Client: The target is a type II toxin-antitoxin system VapC family toxin from Myxococcia, and the binder is a 68-residue minibinder. Which surface of the target does the binder cover?

Target sequence: MKLLLDTHTLIWAATDVGRLGAEARAAIEDGTNEVLVSVVSAWEIAIKQSLGKLDLARPAEHWLPEVLRRTGFEVAELSLSSALHVRGLAWHHKDPFDRLLIAQALEQGYTIVSRDPAFEAYGVPLLRA

Starting binder sequence: MSEAEERAERVLRLIEEKERALPETLEGKRRRQRYRIAYAAVVFAVEASKSDEELERKLERRKYLWEN

In silico complex, binder last:
């Protein structure tokens, strides 16, 4: 499977994977799965840290590359078409970061890993975190 | 270096040894990811902890990742 982590799931997977539900944890720990981190999550982390809304041990520009290097998680780039696809999404979910993740997942065939049930309304493959 | 930090270093070496010992099989590939995640968790626990007690707590809570 190609698993796209939402930002919250990414942080827990990198720092305390035991906080995830058993199915999500098993999927992320399975080395035959491809675990993906969106540049959208990098953007969200940077913004939230700059606002004092996210406490990490180091600045985002050092923290996230270190996570990627140590875990082997891969980066999912955001295409122009995925970004524009957001215009057609129904308003079940208002968070602009999560709406971009949905668009990426629909276009690329990713399974989203998230605790937020709002993703279900979009018909995107979802693994509950 | 504190006693908790020395324990964390021993844990990191143990995880590296376990990962290195894994066979080049499908099962070894599955298990290798678990050790990579475990390694990252220990590194960040050291960096995030403000006291030896906090670090020891984090190591105890996560030890299932490298002890199984």
């Amino acid at each position: 499977m190609k698993l796209l982590l939402d930002t919250h799931t990414l942080i827990w997977a990198a720092t305390d994977v035991g906080r995830l539900g058993a199915e999500a944890r098993a999927a992320i720990e399975d080395g035959t799965n491809e675990v993906l981190v969106s540049v959208v999550s990098a953007w969200e982390i940077a913004i939230k840290q700059s606002l004092g809304k996210l406490d990490l041990a180091r600045p985002a520009e050092h923290w996230l590359p270190e996570v990627l290097r140590r875990t082997g998680f891969e980066v999912a780039e955001l295409s122009l078409s995925s970004a524009l696809h957001v215009r057609g999404l129904a308003w079940h979910h208002k968070d602009p970061f999560d709406r971009l993740l949905i668009a990426q997942a629909l276009e690329q065939g990713y399974t989203i890993v998230s605790r937020d049930p709002a993703f279900e309304a979009y018909g995107v493959p979802l693994l509950r975190a | 270096m504190s006693e908790a930090e020395e324990r964390a270093e021993r844990v990191l070496r143990l995880i590296e040894e376990k990962e290195r010992a894994l066979p080049e099989t499908l099962e070894g590939k599955r298990r290798r990811q678990r050790y990579r995640i475990a390694y990252a968790a220990v590194v960040f626990a050291v960096e995030a902890s403000k006291s030896d007690e906090e670090l020891e707590r984090k190591l105890e809570r996560r030890k299932y990742l490298w002890e199984n």

Consultant: A patch built from helices and the loops beside them. One end holds the target's Glu29, Asp30, Gly31 and Thr32, and the other its Arg58, Trp63 and Glu66. Between them lie Thr15, Asp16, Val17, Val67, Arg70 and Thr71. It is a mixed surface, with acids, arginines and greasy spots close together. The binder lays its helix 2 across most of it, and helix 3 adds contacts near the target's Thr15 and Asp16. Every structure and every verdict on binding here is inferred from computed models; nothing has been measured.

Client: Take E47Y first. Glu47, on the binder's helix 2, makes a salt bridge with the target's Arg58. Up, down, or flat: predicted binding after E47Y?

Consultant: Up, by a plain margin in the predictions, so E47Y is carried forward in the new incumbent. Tyr47 hydrogen-bonds to the target's Arg58 and Glu66 and packs against both. Nearby, the binder's Phe44 gains packing on the target's Thr15. The likely reason is that a polar aromatic side chain offers more surface than Glu while still being able to hydrogen-bond.

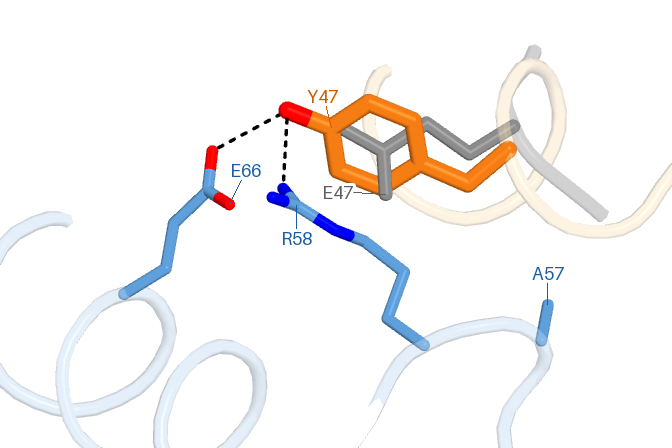
Close-up of E47Y near the target's Ala57, Arg58 and Glu66, with the old side chain in gray, the new one in orange and target residues in blue. Each close-up shows one of several predicted models, with close polar atoms joined by dashes; the text counts only contacts that most of the models share.

Client: Next, R30V/R36E, both on helix 2. Arg30 forms a salt bridge with the target's Asp30, packs on Asp30 and Thr32, hydrogen-bonds to Thr32, and pairs backbone to backbone with Gly31. Arg36 packs on the target's Thr71. Does the pair do anything to binding at all?

Consultant: Yes, it is predicted to weaken it, and by a lot. The incumbent stays. The model finds no placement it trusts, so there are no new contacts to read. Losing the positive charge opposite the target's Asp30 is a plausible cause, but this variant cannot say which edit matters.

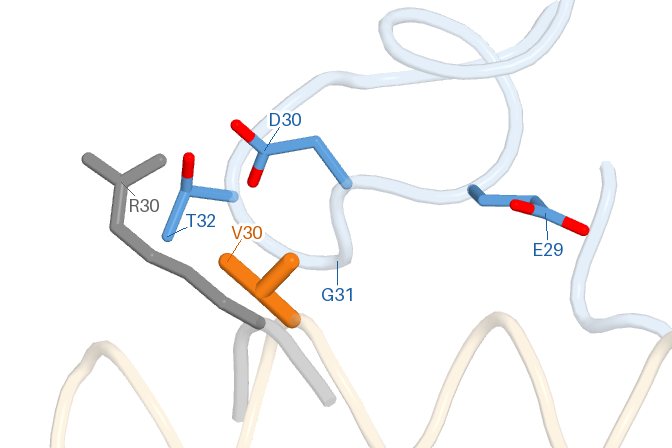
Close-up of R30V laid onto the earlier design's pose, with the target's Glu29, Asp30, Gly31 and Thr32.

Client: Then R30V alone, with Arg30 making those same contacts to the target's Asp30, Gly31 and Thr32. Is it likely to hurt the interaction?

Consultant: Yes, the expected loss is large, and the incumbent is unchanged. Again the model does not settle on a binding pose. So R30V is enough by itself for a large predicted drop, and whatever R36E adds stays unknown. Val is uncharged and cannot form a salt bridge with the target's Asp30, which probably accounts for much of it.

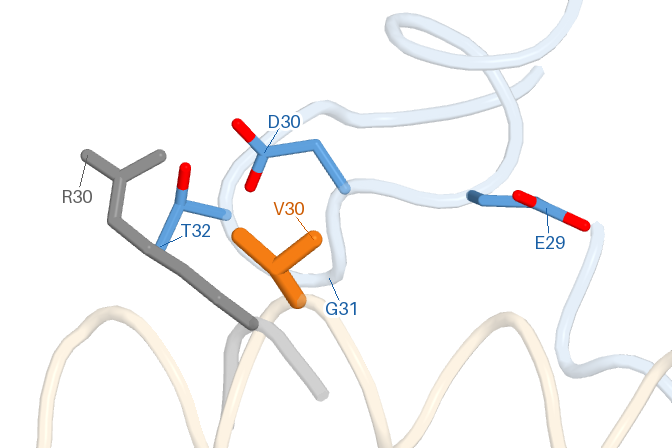
Close-up of R30V as a single edit, laid onto the earlier pose, beside the target's Glu29, Asp30, Gly31 and Thr32.

Client: What about R30Y/R62Y? Arg30 is as before. Arg62, on helix 3, packs on the target's Asp16, forms a salt bridge with it, and hydrogen-bonds to the backbone of Thr15. Up, down, or flat?

Consultant: Down, steeply, in the predictions; the incumbent holds. No dependable pose emerges. Tyr can hydrogen-bond but has no positive charge, so both salt bridges to target acids would be lost. The two edits cannot be separated here.

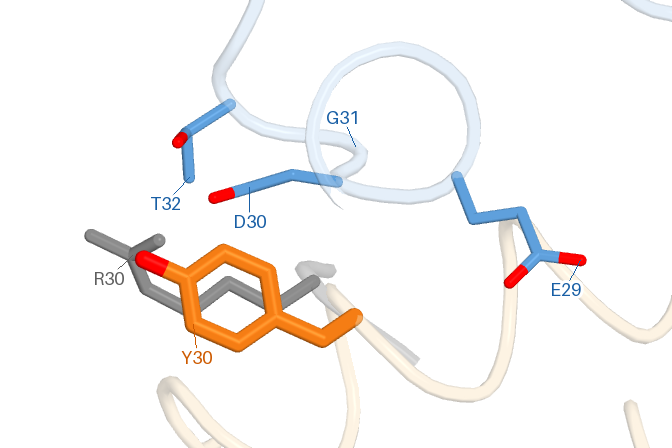
Close-up of R30Y laid onto the earlier pose, with the target's Glu29, Asp30, Gly31 and Thr32.

Client: And R62I alone? Arg62 still has its salt bridge to the target's Asp16 and its hydrogen bond to the backbone of Thr15. Does the edit do anything to binding?

Consultant: Yes, it is predicted to weaken it greatly, so the incumbent is kept. The model cannot place this variant reliably either. Ile can neither pair with the target's Asp16 nor hydrogen-bond through its side chain, which likely matters while Arg62 is making both contacts.

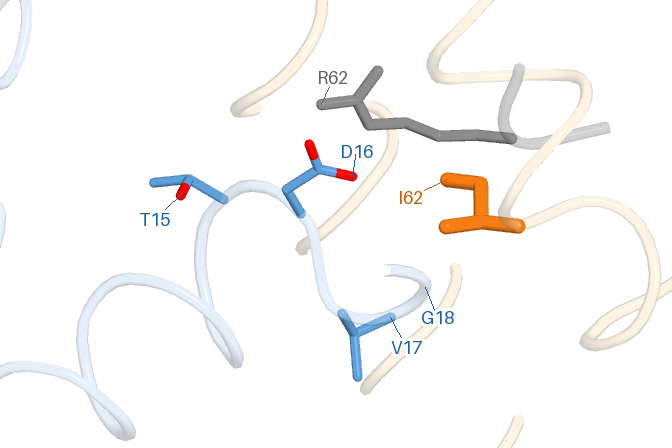
Close-up of R62I with the target's Thr15, Asp16, Val17 and Gly18.

Client: Now F44R/A48F on helix 2. Phe44 packs on the target's Thr15, Trp63, Glu66 and Val67, while Ala48 has only slight contact with Ala57. Is this likely to hurt the interaction?

Consultant: Yes, a large loss is expected, and the incumbent stands. There is no pose worth interpreting. Arg44 would put a charge where an aromatic ring met the target's Trp63 and Val67, a probable mismatch, though the bulkier Phe48 could share the blame.

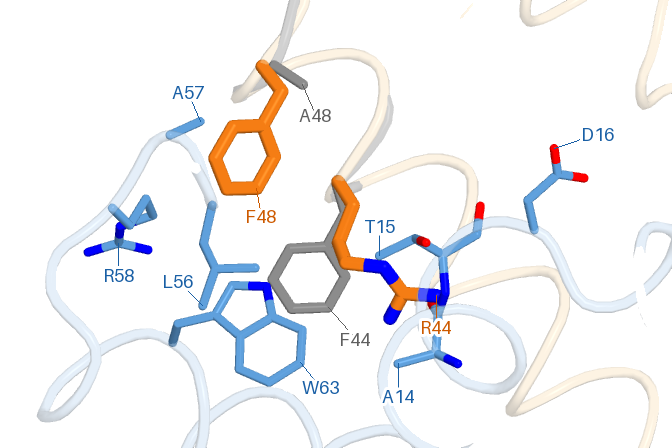
Close-up of F44R and A48F laid onto the earlier pose, near target residues including Thr15, Leu56, Arg58 and Trp63.

Client: R30I/Y39S next. Arg30 holds the target's Asp30 as before, and Tyr39 packs on the target's Arg70. Up, down, or flat?

Consultant: Down, by a wide predicted margin, with no change of incumbent. The model offers no credible pose. Ile30 lacks the charge to pair with the target's Asp30, the same shortfall as Val. Ser39 would also give up an aromatic surface beside Arg70, but its share cannot be isolated.

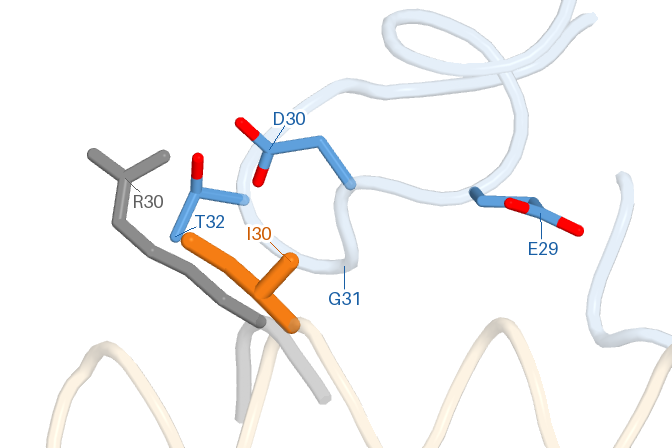
Close-up of R30I laid onto the earlier pose, with the target's Glu29, Asp30, Gly31 and Thr32.

Client: Does L26S/A40R do anything to binding? Leu26 packs on the target's Thr32, and Ala40 sits lightly against Ala14, Arg70 and Thr71.

Consultant: Yes, it is predicted to weaken it severely, so the incumbent remains. The placement is too uncertain to yield contacts. One likely problem is Arg40, a long, positively charged side chain arriving next to the target's Arg70. L26S was changed at the same time, so that stays an inference.

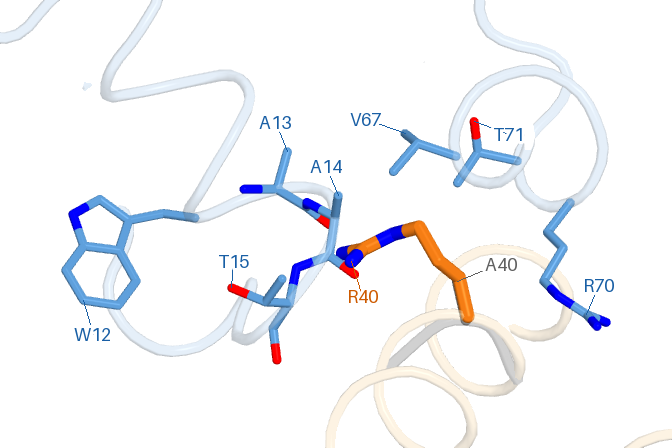
Close-up of A40R laid onto the earlier pose, near target residues including Ala14, Thr15, Arg70 and Thr71.

Client: Consider F44Y/R61E. Phe44 packs on the target's Thr15, Trp63, Glu66 and Val67. Arg61, on helix 3, sits close to the target's Arg19, like charge near like. Is the pair likely to hurt the interaction?

Consultant: No, it should actually help, by a plain predicted margin. Both edits are carried forward, joining E47Y in the new incumbent. Tyr44 keeps its packing on the target's Thr15 but not on the other three residues, and Glu61 makes no steady contact. The binder's Tyr64 gains a hydrogen bond to the target's Asp16 and packing on Gly18, while Tyr47 loses its contacts with Glu66. Removing the like charge near Arg19 may help, but the contacts do not settle which edit deserves credit.

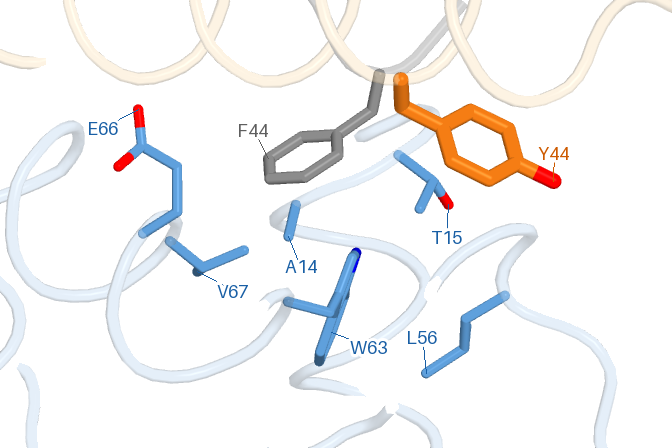
Close-up of F44Y with the target's Ala14, Thr15, Leu56, Trp63, Glu66 and Val67.

Client: On that incumbent, R36Q/R62K. Arg36 hydrogen-bonds to the backbone of the target's Arg70 and packs on Thr71. Arg62 forms a salt bridge with Asp16 and hydrogen-bonds to the backbone of Thr15. Up, down, or flat?

Consultant: Down, and far down, in the predictions; the incumbent is retained. No firm pose comes out. Lys62 keeps its positive charge, so lost charge at that position cannot be the explanation. Gln36 is shorter than Arg and may not reach as well, but the pair leaves this open.

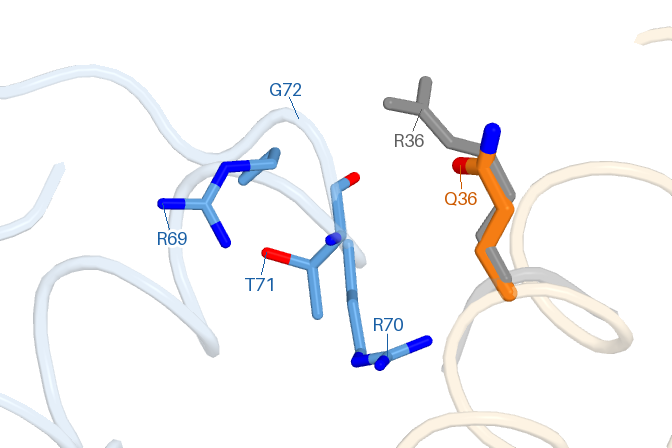
Close-up of R36Q laid onto the earlier pose, with the target's Arg69, Arg70, Thr71 and Gly72.

Client: Does R30L/A41T do anything? Arg30 packs on the target's Asp30 and forms a salt bridge with it, and Ala41 lightly meets Ala14 and Thr15.

Consultant: Yes, it is predicted to weaken binding strongly, and the incumbent stays put. This time the contacts can be read. Leu30 packs on the target's Asp30 and Thr32, Thr41 packs on Thr15, and the binder's Leu65 gains packing on Val17. Tyr64 loses its contacts with Asp16 and Gly18. Packing at position 30 survives but the salt bridge does not, which suggests that grease is a poor substitute for charge there.

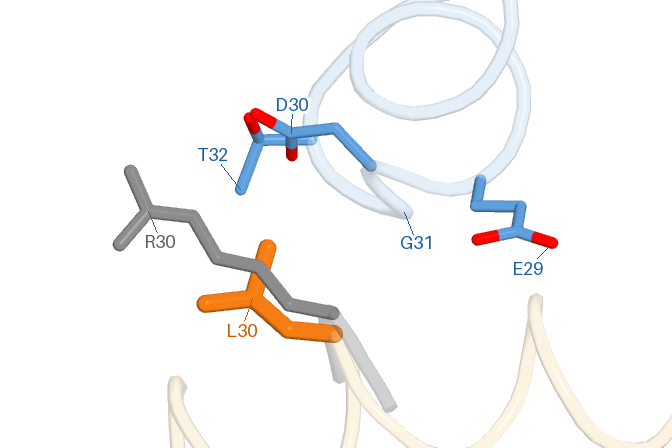
Close-up of R30L with the target's Glu29, Asp30, Gly31 and Thr32.

Client: Q33G, then. Gln33, on helix 2, packs on the target's Glu29 and Gly31 and hydrogen-bonds to the backbone of Thr71. Is losing that side chain likely to hurt the interaction?

Consultant: No, it should actually help, and the predicted gain is large. Q33G is carried forward, so the incumbent now has E47Y, F44Y, R61E and Q33G. Gly33 itself only grazes the target's Ile28 to Gly31. The gains lie elsewhere: the binder's Leu12 packs on the target's Arg70, Glu16 forms a salt bridge with Arg70, and Arg34 pairs backbone to backbone with Glu29. Some packing by Arg34 and Ile37 is lost. Perhaps the smaller residue lets the binder settle differently, bringing helix 1 into play.

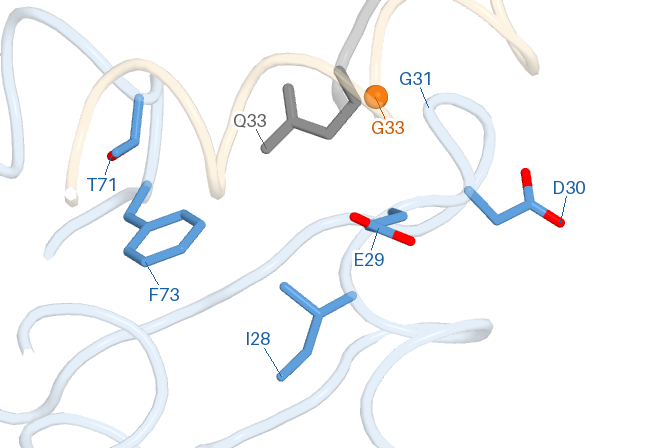
Close-up of Q33G with the target's Ile28, Glu29, Asp30, Gly31, Thr71 and Phe73.

Client: A41F/Y44N on the new incumbent. Ala41 lightly touches the target's Ala14, and Tyr44 packs on Thr15 and Leu56. Up, down, or flat?

Consultant: Down, with a large predicted loss; the incumbent is not replaced. Phe41 packs on the target's Asp16, Asn44 keeps only Thr15, and the whole pose shifts. The binder's Arg62 regains a salt bridge with Asp16, but Leu12 and Glu16 lose their contacts with Arg70. Bulk at 41 or the missing ring at 44 could be responsible, and the variant does not separate them.

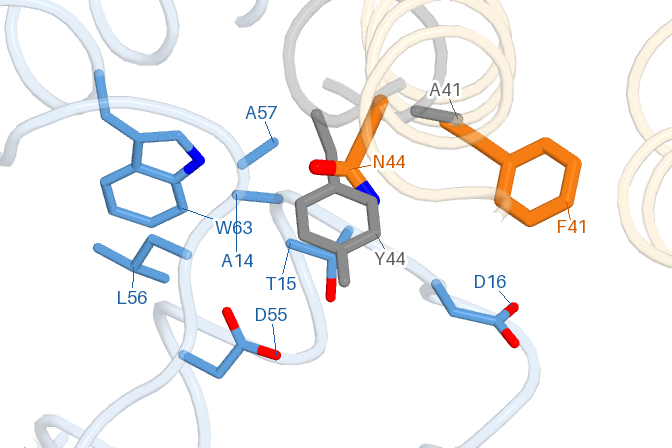
Close-up of A41F and Y44N near target residues including Ala14, Thr15, Asp16 and Leu56.

Client: Does G33A do anything to binding? Gly33 only grazes the target's Ile28, Glu29, Asp30 and Gly31.

Consultant: Yes, it is predicted to weaken it, plainly though not drastically, and the incumbent stays. Ala33 packs on the target's Glu29, and Arg36 gains side-chain hydrogen bonds to the backbones of Arg69 and Arg70. Yet the contacts of Leu12 and Glu16 with Arg70 vanish, as does Lys29's packing on Gly31. Even a small added side chain at 33 seems to cost more than it brings.

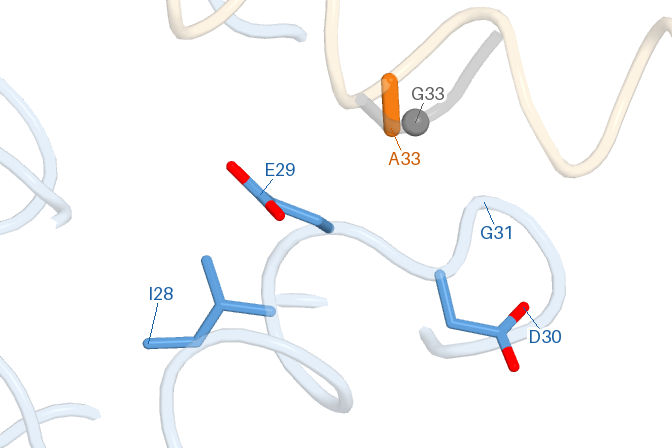
Close-up of G33A with the target's Ile28, Glu29, Asp30 and Gly31.

Client: K29L/Y47I. Lys29 packs on the target's Gly31. Tyr47 packs on Arg58, His62, Trp63 and Glu66, and its backbone pairs with those of Ala57 and Arg58. Is this likely to hurt the interaction?

Consultant: Yes, it likely hurts it a great deal, so the incumbent is kept. Leu29 packs on the target's Gly31 and Thr32 and pairs with Gly31 through its backbone, but Ile47 is left packing on Arg58 alone. The pose shifts, and helix 1 loses its contacts with Arg70. Ile has neither ring nor hydroxyl, a likely handicap at 47, though K29L may contribute.

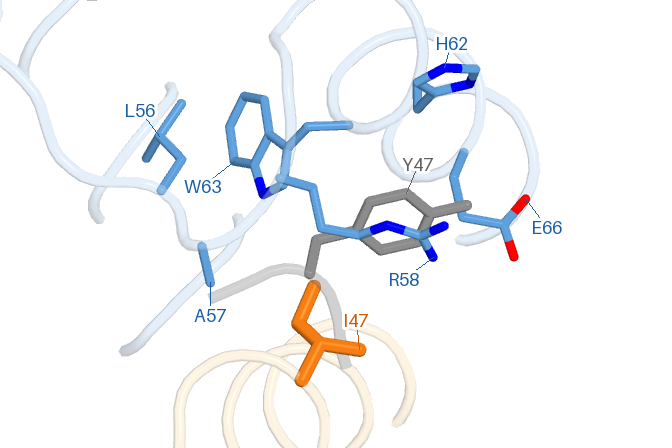
Close-up of Y47I with the target's Leu56, Ala57, Arg58, His62, Trp63 and Glu66.

Client: L26E puts an acid where Leu26 only skims the target's Thr32. Up, down, or flat?

Consultant: Flat, according to the predictions, and the incumbent stays as it is. Glu26 skims Thr32 just as lightly. With so little contact either way, the choice of side chain probably counts for little here.

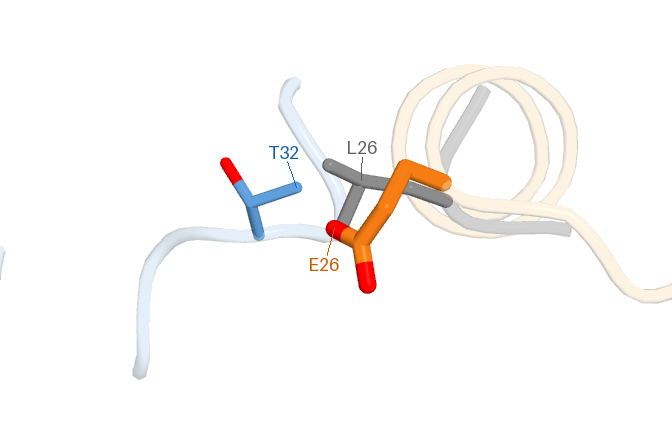
Close-up of L26E beside the target's Thr32.

Client: Does K29R do anything to binding, given that Lys29 packs on the target's Gly31?

Consultant: Not really; it is predicted to be neutral, and the incumbent is unchanged. Arg29 packs on the target's Thr32 instead of Gly31. The positive charge is kept, which may be why the swap is tolerated.

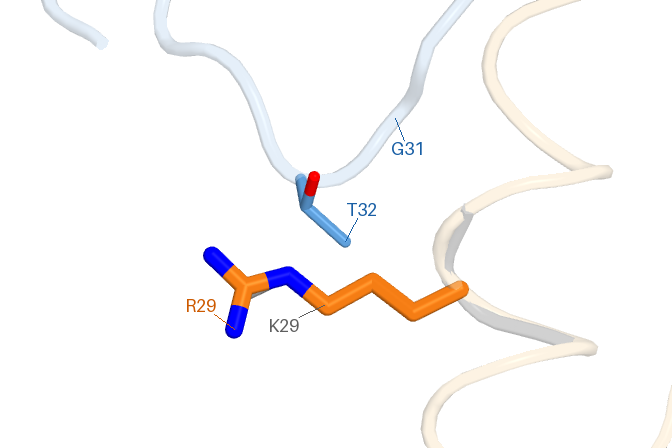
Close-up of K29R with the target's Gly31 and Thr32.

Client: R34M/Y47R. Arg34 pairs backbone to backbone with the target's Glu29, and Tyr47 has its broad contacts around Arg58 and Trp63. Is the pair likely to hurt the interaction?

Consultant: Yes, severely, by the predictions, and the incumbent holds its place. The model gives no pose to rely on. Arg47 would bring a positive charge up to the target's Arg58, a likely source of repulsion, but R34M cannot be ruled out as a contributor.

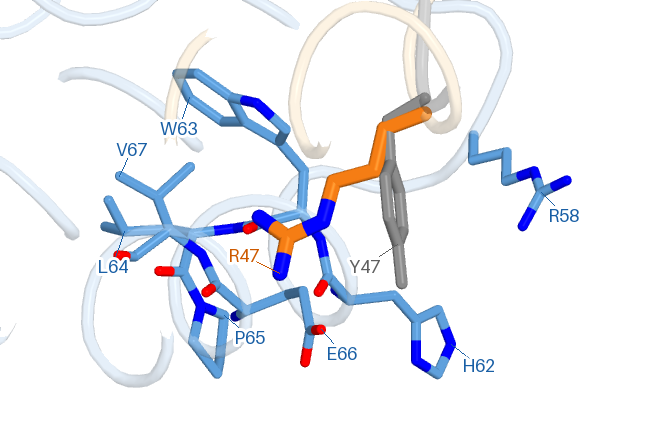
Close-up of Y47R laid onto the earlier pose, near target residues including Arg58, His62, Trp63 and Glu66.

Client: R62T. In this incumbent, Arg62 hydrogen-bonds to the backbone of the target's Thr15 but has no salt bridge with Asp16. Up, down, or flat?

Consultant: Flat, as predicted, so the incumbent is retained. Thr62 makes no steady contact. Elsewhere, the binder's Glu9 gains a salt bridge with the target's Arg70, Tyr39 packs on Thr71, and Tyr44 hydrogen-bonds to the backbone of Asp55. Those gains may offset the loss, and Arg62 had less to lose here than when R62I was tried.

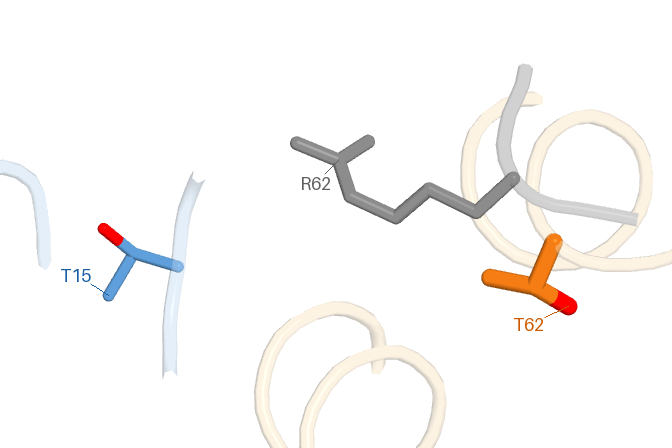
Close-up of R62T beside the target's Thr15.

Client: Which design comes out on top overall?

Consultant: The incumbent carrying E47Y, F44Y, R61E and Q33G, predicted to bind far better than the starting design.

Final binder sequence: MSEAEERAERVLRLIEEKERALPETLEGKRRRGRYRIAYAAVVYAVYASKSDEELERKLEERKYLWEN

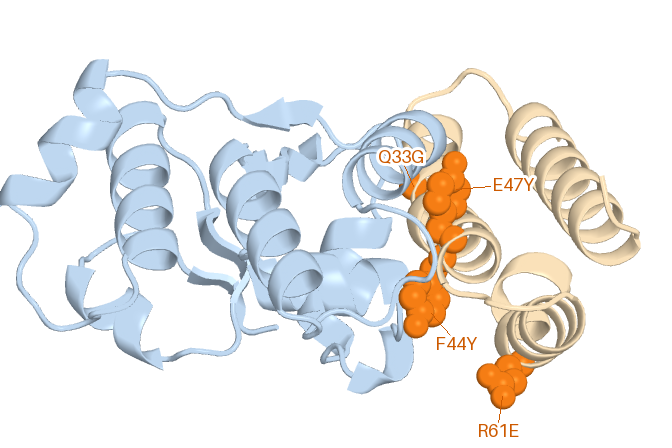
The whole final complex, with the target in pale blue, the binder in pale orange, and the side chains that differ from the start as orange spheres.

Client: So what does this target want from a binder?

Consultant: The predictions favor a helix 2 with a different demand at each position. At 30, keep Arg to face the target's Asp30: Val fails alone, and Tyr, Ile and Leu fail in pairs. At 47, favor Tyr beside the target's Arg58, Trp63 and Glu66. It beats Glu outright, while Ile and Arg fare badly in company with other edits. At 44, an aromatic looks best, with Tyr in the final design, though every test there was paired. At 33, favor Gly, since both Gln and Ala are predicted to be worse.

Arg36 is worth keeping for its hydrogen bonds to the target's backbone, but its replacements were never tested alone. Small residues at 40, 41 and 48 are the cautious choice for the same reason. Arg62 depends on context: it seems to matter when it pairs with the target's Asp16 and to be dispensable once that salt bridge is gone. Position 26 tolerates Glu, and 29 accepts Lys or Arg. On helix 1, Leu12 and Glu16 are worth preserving for their contacts with the target's Arg70.

Above all, avoid uncharged side chains opposite the target's Asp30, added bulk at 33, and positive charge at 47 beside Arg58.